Side-chain changes in a minibinder against a Bordetella type III secretion chaperone

The target was a type III secretion system chaperone from Bordetella, possibly just one domain of it. The site in question spans a helix, the neighbouring strands and their connecting loops. All structures and binding effects here were computed, and only experiments could confirm them.

Target sequence: MNQSMHPVIADYVARHGITVPEPFRGRVTVVVDERYRVHLQAAGENAVAMICRLASLPAGGATRDQWLLNVGKLALGTVSMCPASCVIDPNENALWLQHILTPGEGISLDESMGQFVNALSFWTGALPRQA

Starting 91-residue binder: SLKSFLVVIKFKQNGKKQVAPTGVYMKSLDDLKEELKELKKSHKKKGIIIYGVEILELKGEFQLPKEDDDDDEDEDVSDVLLRAALESYRN

Co-folded model of the target and the binder:
């Protein structure tokens, strides 16, 4: 059956006039700055995930391993600057940026979205070039 | 092959304690520990004190079978495991 939308996401969608395709499949995609496709979805009962695809992984083997090692070093080196985490989706062979927000704990979804987009801008510019 | 880790960095910046979870791939736990030692040094030069690190190795992903007529949103098993680990950091 269709899943109901998390109230925080529903409020954001309404306030920003975002069209949600029917049927609701548990994810709302928001295009920010005409370039970032940020996915919003429930993360358990009380939290919202913001997720955006950063890059395709290089072809397998040593090149991919080295690329992932370099990404890991960058992620560790910047943990104090970015509230978001890099994650790997092996099914889509892709690197994603993810942030989990618990609403009502000091920062709104609007503010968190701004911080997330800043992180996207940083990662888009900082990712190692594929060899 | 690489191992997948979730690393939770606990640090203090400008007098405030913060927690930053991040996912990384490394060849081994030992390699990860070496990177974390360098991370502690580089952040100390910036006035950022790392006072704790929690490391969780992610062993795999298991996708539950779907029933034929169930169109409810499926929660990704890897997302559930990651969220459970992240929630443990909130104390």

Replacements were always in the binder, and each mutant was built from and compared with the best design so far, the parent.

The first mutant, H43F/D79E/R83K, changed both binder helices. The starting design had no reliable placement on the target, so the old residues had no assignable partners. The predicted effect on affinity was essentially nil. The mutant could not be placed either, and the parent stayed.

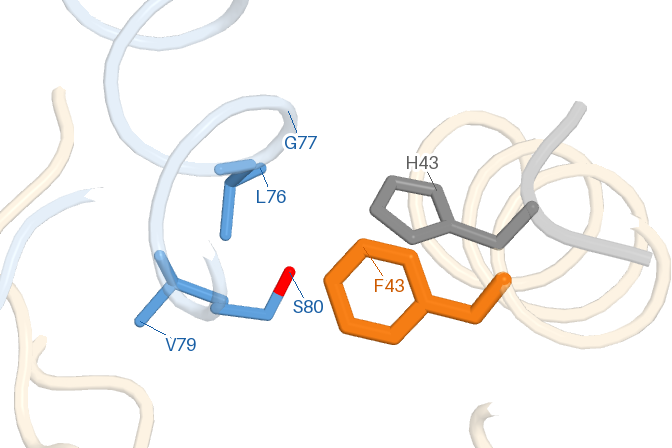
H43F near target L76, V79 and S80, with the old side chain gray, the new one orange and target residues blue, as in all close-ups. Here and below, any dashes link polar atoms that lie close in one sampled model; the discussion ignores those that don't recur across predictions.

L2Y replaced a leucine near the N-terminus, also without known partners. In this mutant, modelled binding was weaker than in the parent. It too lacked a dependable pose, leaving no contacts to explain the loss.

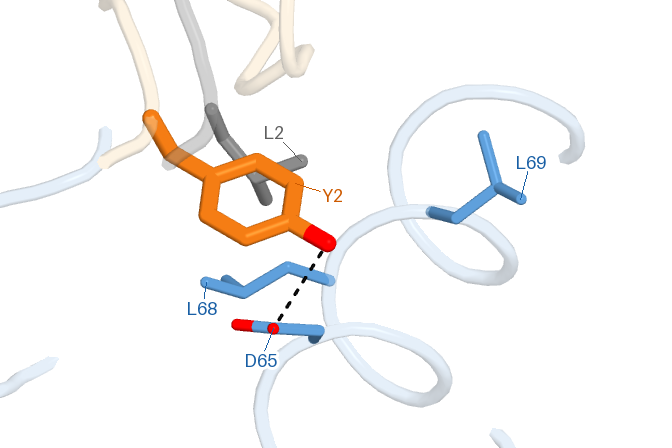
L2Y beside target D65, L68 and L69.

M26F/D74N/A85L altered the second strand, a loop and the second helix of the still unplaced binder. Against the parent, the mutant was predicted to bind tighter, and it became the new parent. F26 lay against target L69, K73 and L76, while L85 grazed target Q98 and N74 had no lasting partner. An aromatic ring covering two leucines and a lysine's aliphatic stem was a plausible anchor, though its share was not isolated.

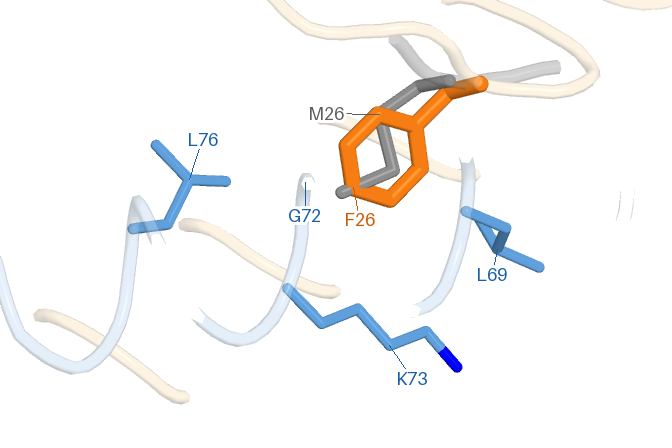
M26F with target L69, G72, K73 and L76.

L2H/I9W replaced L2, which now rested on target D65 and L68, and first-strand I9, which sat on target V79. The prediction had binding sharply down. No reliable pose remained. Polar histidine may have covered the leucine poorly, or tryptophan may have crowded the valine.

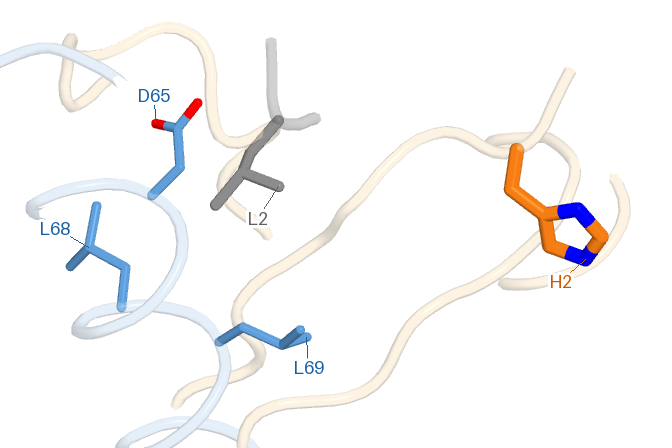
L2H, superposed on the parent's pose, with target D65, L68 and L69.

In V7A/E35K/E73R, the outgoing V7 brushed target L76, E35 leaned on target K73, and E73 skimmed target N91. After these replacements, the binder was expected to lose affinity. Its placement became uncertain. Setting a lysine beside the target's K73 could have introduced repulsion, although the shortened side chain at position 7 might also have contributed.

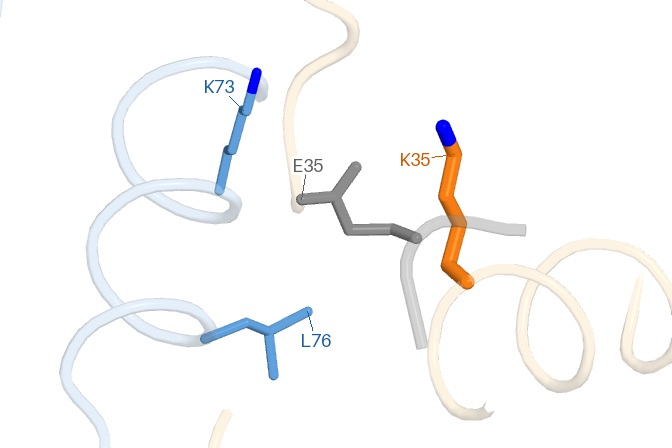
E35K beside target K73 and L76.

I9W/T22F/H43L changed the isoleucine on target V79, a threonine lightly touching target A75, L76, S85 and C86, and a histidine hydrogen-bonded to target S80. The computed effect on affinity was detrimental. Again the pose was lost, as with the earlier I9W mutant. That cast suspicion on tryptophan, but phenylalanine might also have been too bulky, and leucine's side chain cannot hydrogen-bond to a serine.

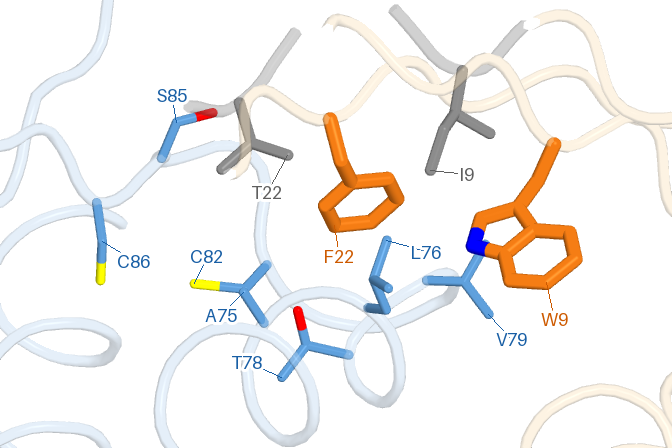
T22F and I9W with target A75, L76, V79, S85 and C86.

P65A replaced a loop proline that had no persistent target contact. In this mutant, predicted binding was stronger than in the parent, so the alanine was carried forward. The binder shifted, and A65 just reached target P90. Such a light touch explained little; perhaps releasing the proline's backbone constraint let the binder settle better.

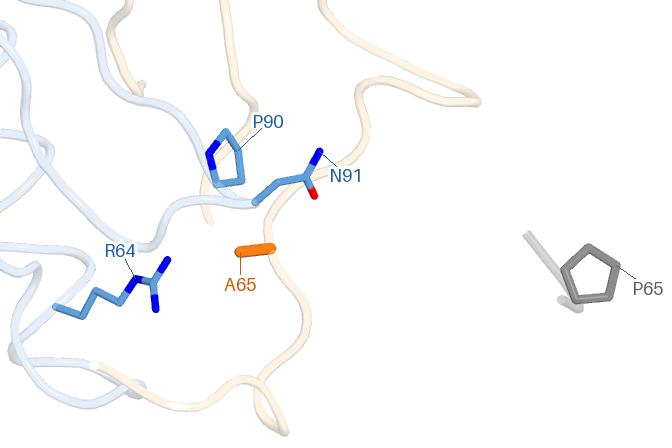
P65A near target R64, P90 and N91, with the old binder superposed on the new pose.

E73V/D76E changed two acidic loop residues, neither in steady contact with this parent's target site. Mutant and parent were predicted to bind about equally, and the parent stayed. Neither new residue found a partner. The pose moved and brought binder L2 onto target L69, without evident benefit.

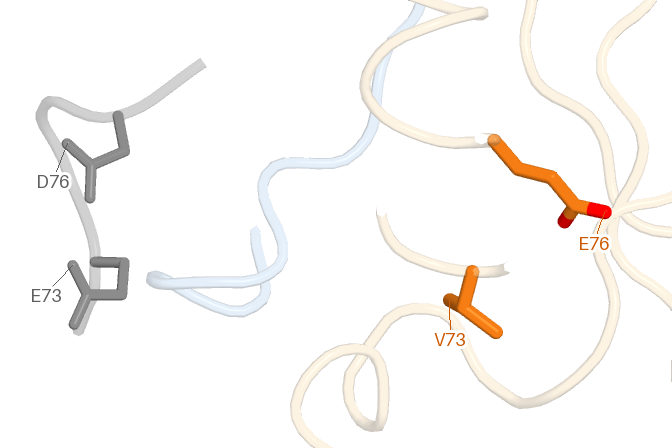
D76E and E73V, with the old binder superposed on the new pose and no target residue close enough to draw.

P21L/Y89W replaced a second-strand proline whose backbone hydrogen-bonded to target S85, and a second-helix tyrosine lying on target I100. Modelled binding fell steeply. The mutant had no trustworthy placement. Proline may have held the backbone in a useful shape, or the larger ring may have fitted badly over I100.

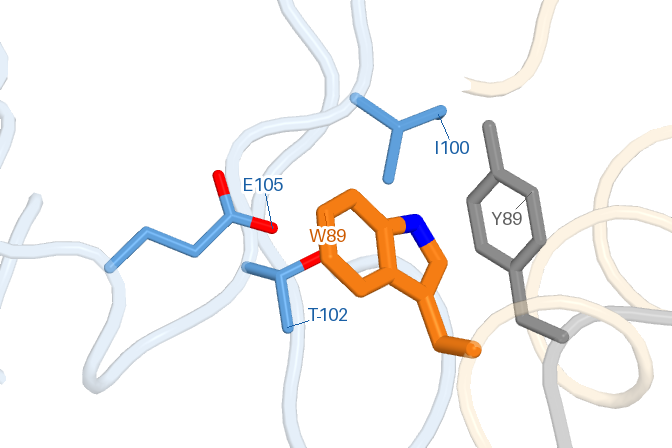
Y89W, superposed on the parent's pose, near target I100, T102 and E105.

L32F/H43Q altered the first helix, where L32 grazed target L76 and H43 hydrogen-bonded to target S80. The binder was then expected to lose affinity. F32 did press on L76, but binder L36 lost its hold there, and Q43 only brushed target G77 and S80. In the shifted pose, binder E61 gained a salt bridge to target R64 and contact with I88, and binder F62 met target V87. These additions apparently did not repay the losses along the helix.

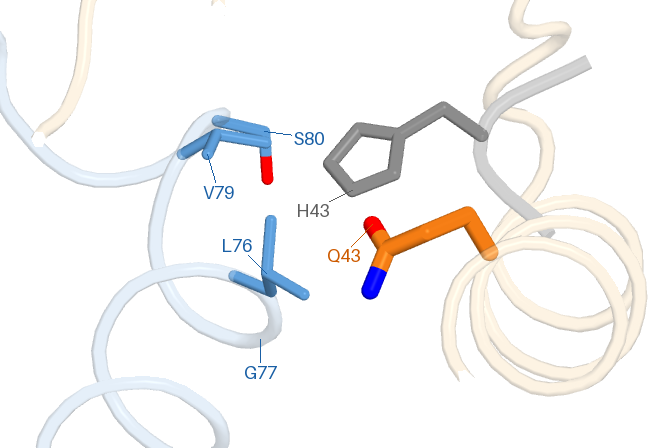
H43Q with target L76, G77, V79 and S80.

Y25F/E73Y/V77F changed a second-strand tyrosine resting on target L68 and I88, plus two residues without steady partners. The predicted effect on affinity was unfavourable. F25 kept both contacts, Y73 and F77 made none that lasted, and binder L2 reached target L69 as the pose moved. The contacts did not account for the decline.

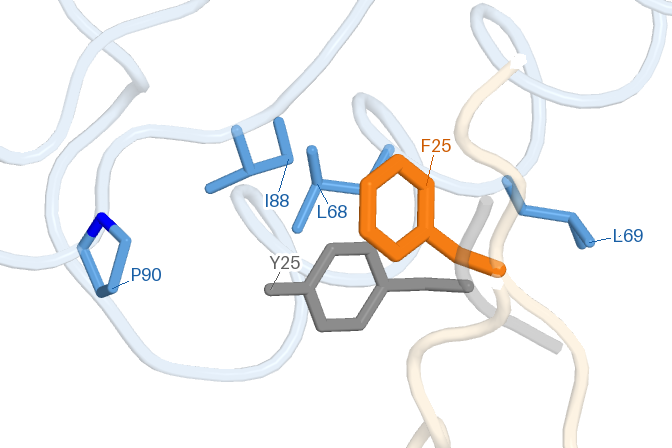
Y25F among target L68, L69, I88 and P90.

E75Y replaced another loop glutamate with no regular partner. This mutant was modelled to bind about as strongly as the parent, which was retained. The pose shifted and Y75 skimmed target R27 and D89, probably burying too little surface to matter.

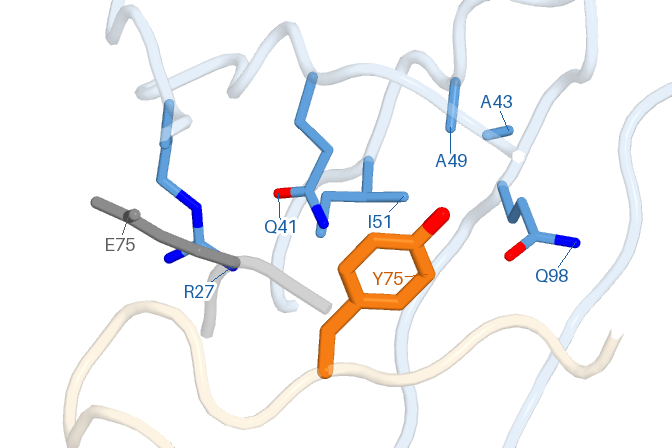
E75Y near target R27, Q41 and Q98, with the old binder superposed on the new pose.

G23H/L64P changed a second-strand glycine, paired backbone to backbone with target C86, and a loop leucine without lasting contacts. Relative to the parent, the mutant was predicted to bind far tighter, and it took over as parent. H23 kept the pairing, lay against target V87 and I88, and hydrogen-bonded to the I88 backbone. P64 grazed target D89. As the pose adjusted, binder L2 settled on target L68 and L69, and F26 traded target L69 for G72. Histidine probably suited this strand edge by offering both a flat ring and a polar group, though the proline may have helped.

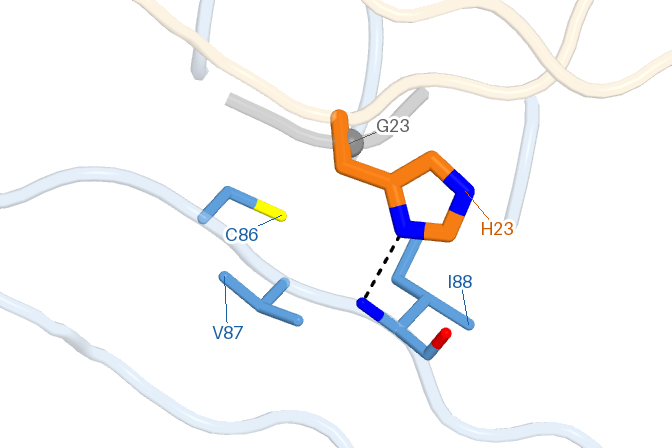
G23H against target C86, V87 and I88.

Y25K/D69N/L86E replaced the tyrosine on target L68 and I88, a loop aspartate without steady contacts, and a second-helix leucine on target A43 and I100. Predicted binding was down. K25 retained the tyrosine's partners, E86 exchanged the leucine's packing for a hydrogen bond to the target G44 backbone, and N69 stayed unengaged. Binder F26 regained target L69. Putting charges on two hydrophobic patches was a possible cause.

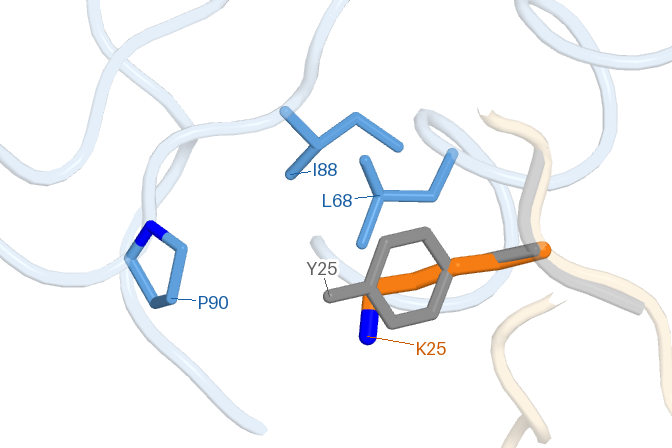
Y25K with target L68, I88 and P90.

In I9L/F26D/P64L, the old I9 sat on target V79, F26 covered target G72, K73 and L76, and P64 brushed target D89. These replacements brought a large computed loss of affinity. The binder could no longer be placed reliably. F26D was the likeliest cause, since a short, charged aspartate cannot cover that largely nonpolar helix face, but it was not tested alone.

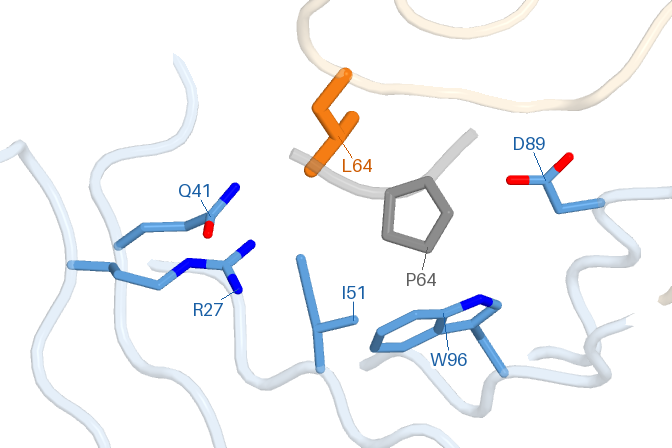
P64L, superposed on the parent's pose, near target R27, D89 and W96.

P21Q/L85F replaced the proline whose backbone bonded to target S85 and a leucine lightly touching target V87 and Q98. The expected effect on affinity was severely detrimental. Q21 merely grazed target V79 and S85, and F85 only Q98. The binder slid, bringing its A20 and T22 onto target V79 and its V24 onto L76, while H23 lost both hydrogen bonds and its packing on target I88. Both mutants lacking P21 had fared badly, suggesting that it positioned the strand, though each carried a second replacement.

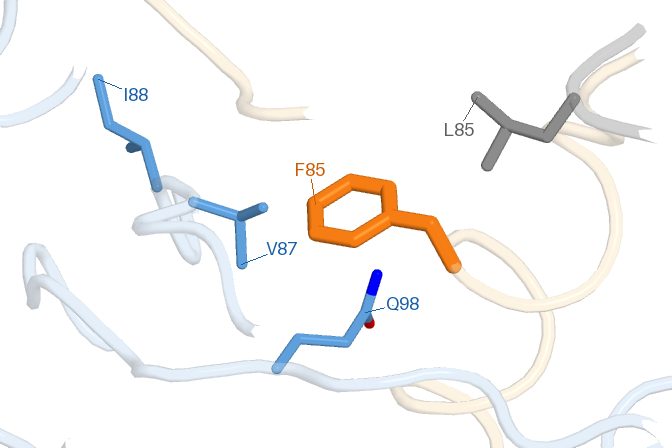
L85F near target V87, I88 and Q98, with the old binder superposed on the new pose.

S78T added a methyl group to a second-helix serine with no steady partner. Predicted binding was about as strong as the parent's, and the serine stayed. T78 just reached target W96, apparently too lightly to help.

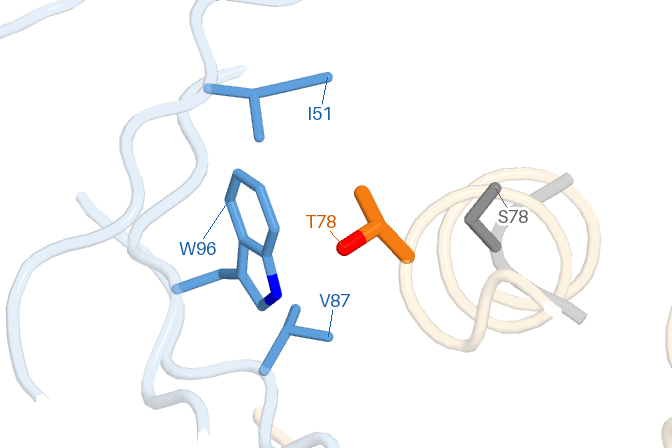
S78T near target I51, V87 and W96.

Q63T/L86E changed a loop glutamine brushing target N91 and the leucine on target A43 and I100. Mutant and parent were computed to bind about the same, so the parent stood. T63 had no lasting contact. E86 lost I100 but kept A43 and hydrogen-bonded to the target G44 backbone, perhaps an even trade. Glutamate thus seemed tolerable here, pointing to Y25K or D69N for the earlier loss.

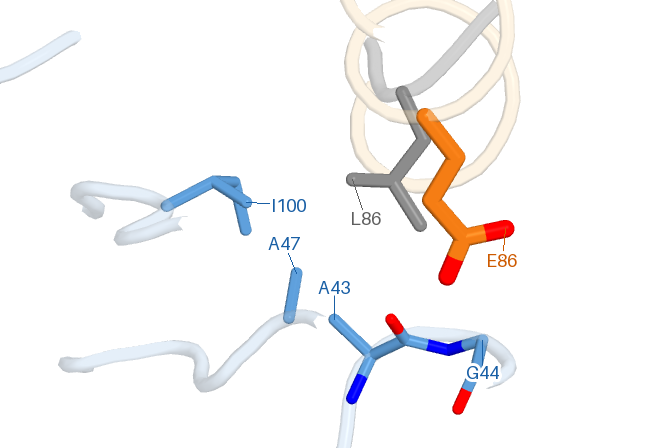
L86E with target A43, G44, A47 and I100.

The best design overall was the G23H/L64P mutant, carrying G23H/M26F/L64P/P65A/D74N/A85L relative to the start. It had a confidently modelled interface and far better predicted binding than the starting design.

Final binder: SLKSFLVVIKFKQNGKKQVAPTHVYFKSLDDLKEELKELKKSHKKKGIIIYGVEILELKGEFQPAKEDDDDDENEDVSDVLLRALLESYRN

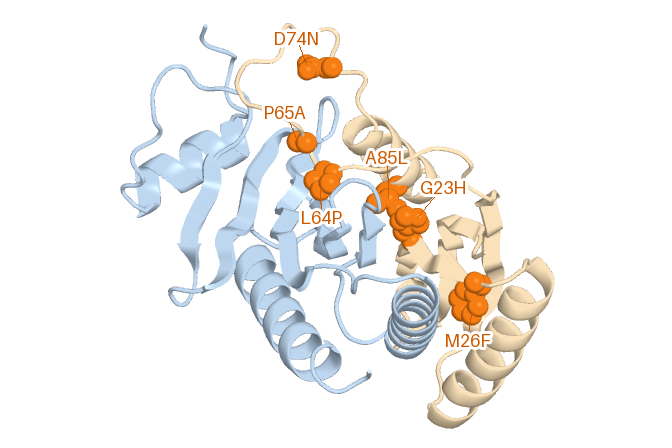
The final complex, with the target pale blue, the binder pale orange and side chains differing from the start as orange spheres.

For this target, the predictions favour a binder strand that pairs with target C86 and covers the adjacent helix. That strand did best with proline at 21 beside target S85, histidine at 23 packing and hydrogen-bonding at target I88, tyrosine at 25 over target L68 and I88, and phenylalanine at 26 over target G72, K73 and L76.

Around it, the models favour aliphatic side chains: binder L2 on target L68 and L69, I9 on target V79, and V7, L36 and L39 around target L76. Binder E35 suited target K73, and H43 supplied a hydrogen bond to target S80. On the second helix, L81, L82, L86 and Y89 covered target V87, A43 and I100, with some latitude at 86. Alanine was preferred to proline at binder position 65.

The predictions argue against losing P21, adding bulk at binder positions 2 and 9, or placing charge at 25 and 26 or a lysine at 35, although most of that evidence came from combined replacements. Adding hydrophobic side chains to the binder's acidic loop brought no predicted gain.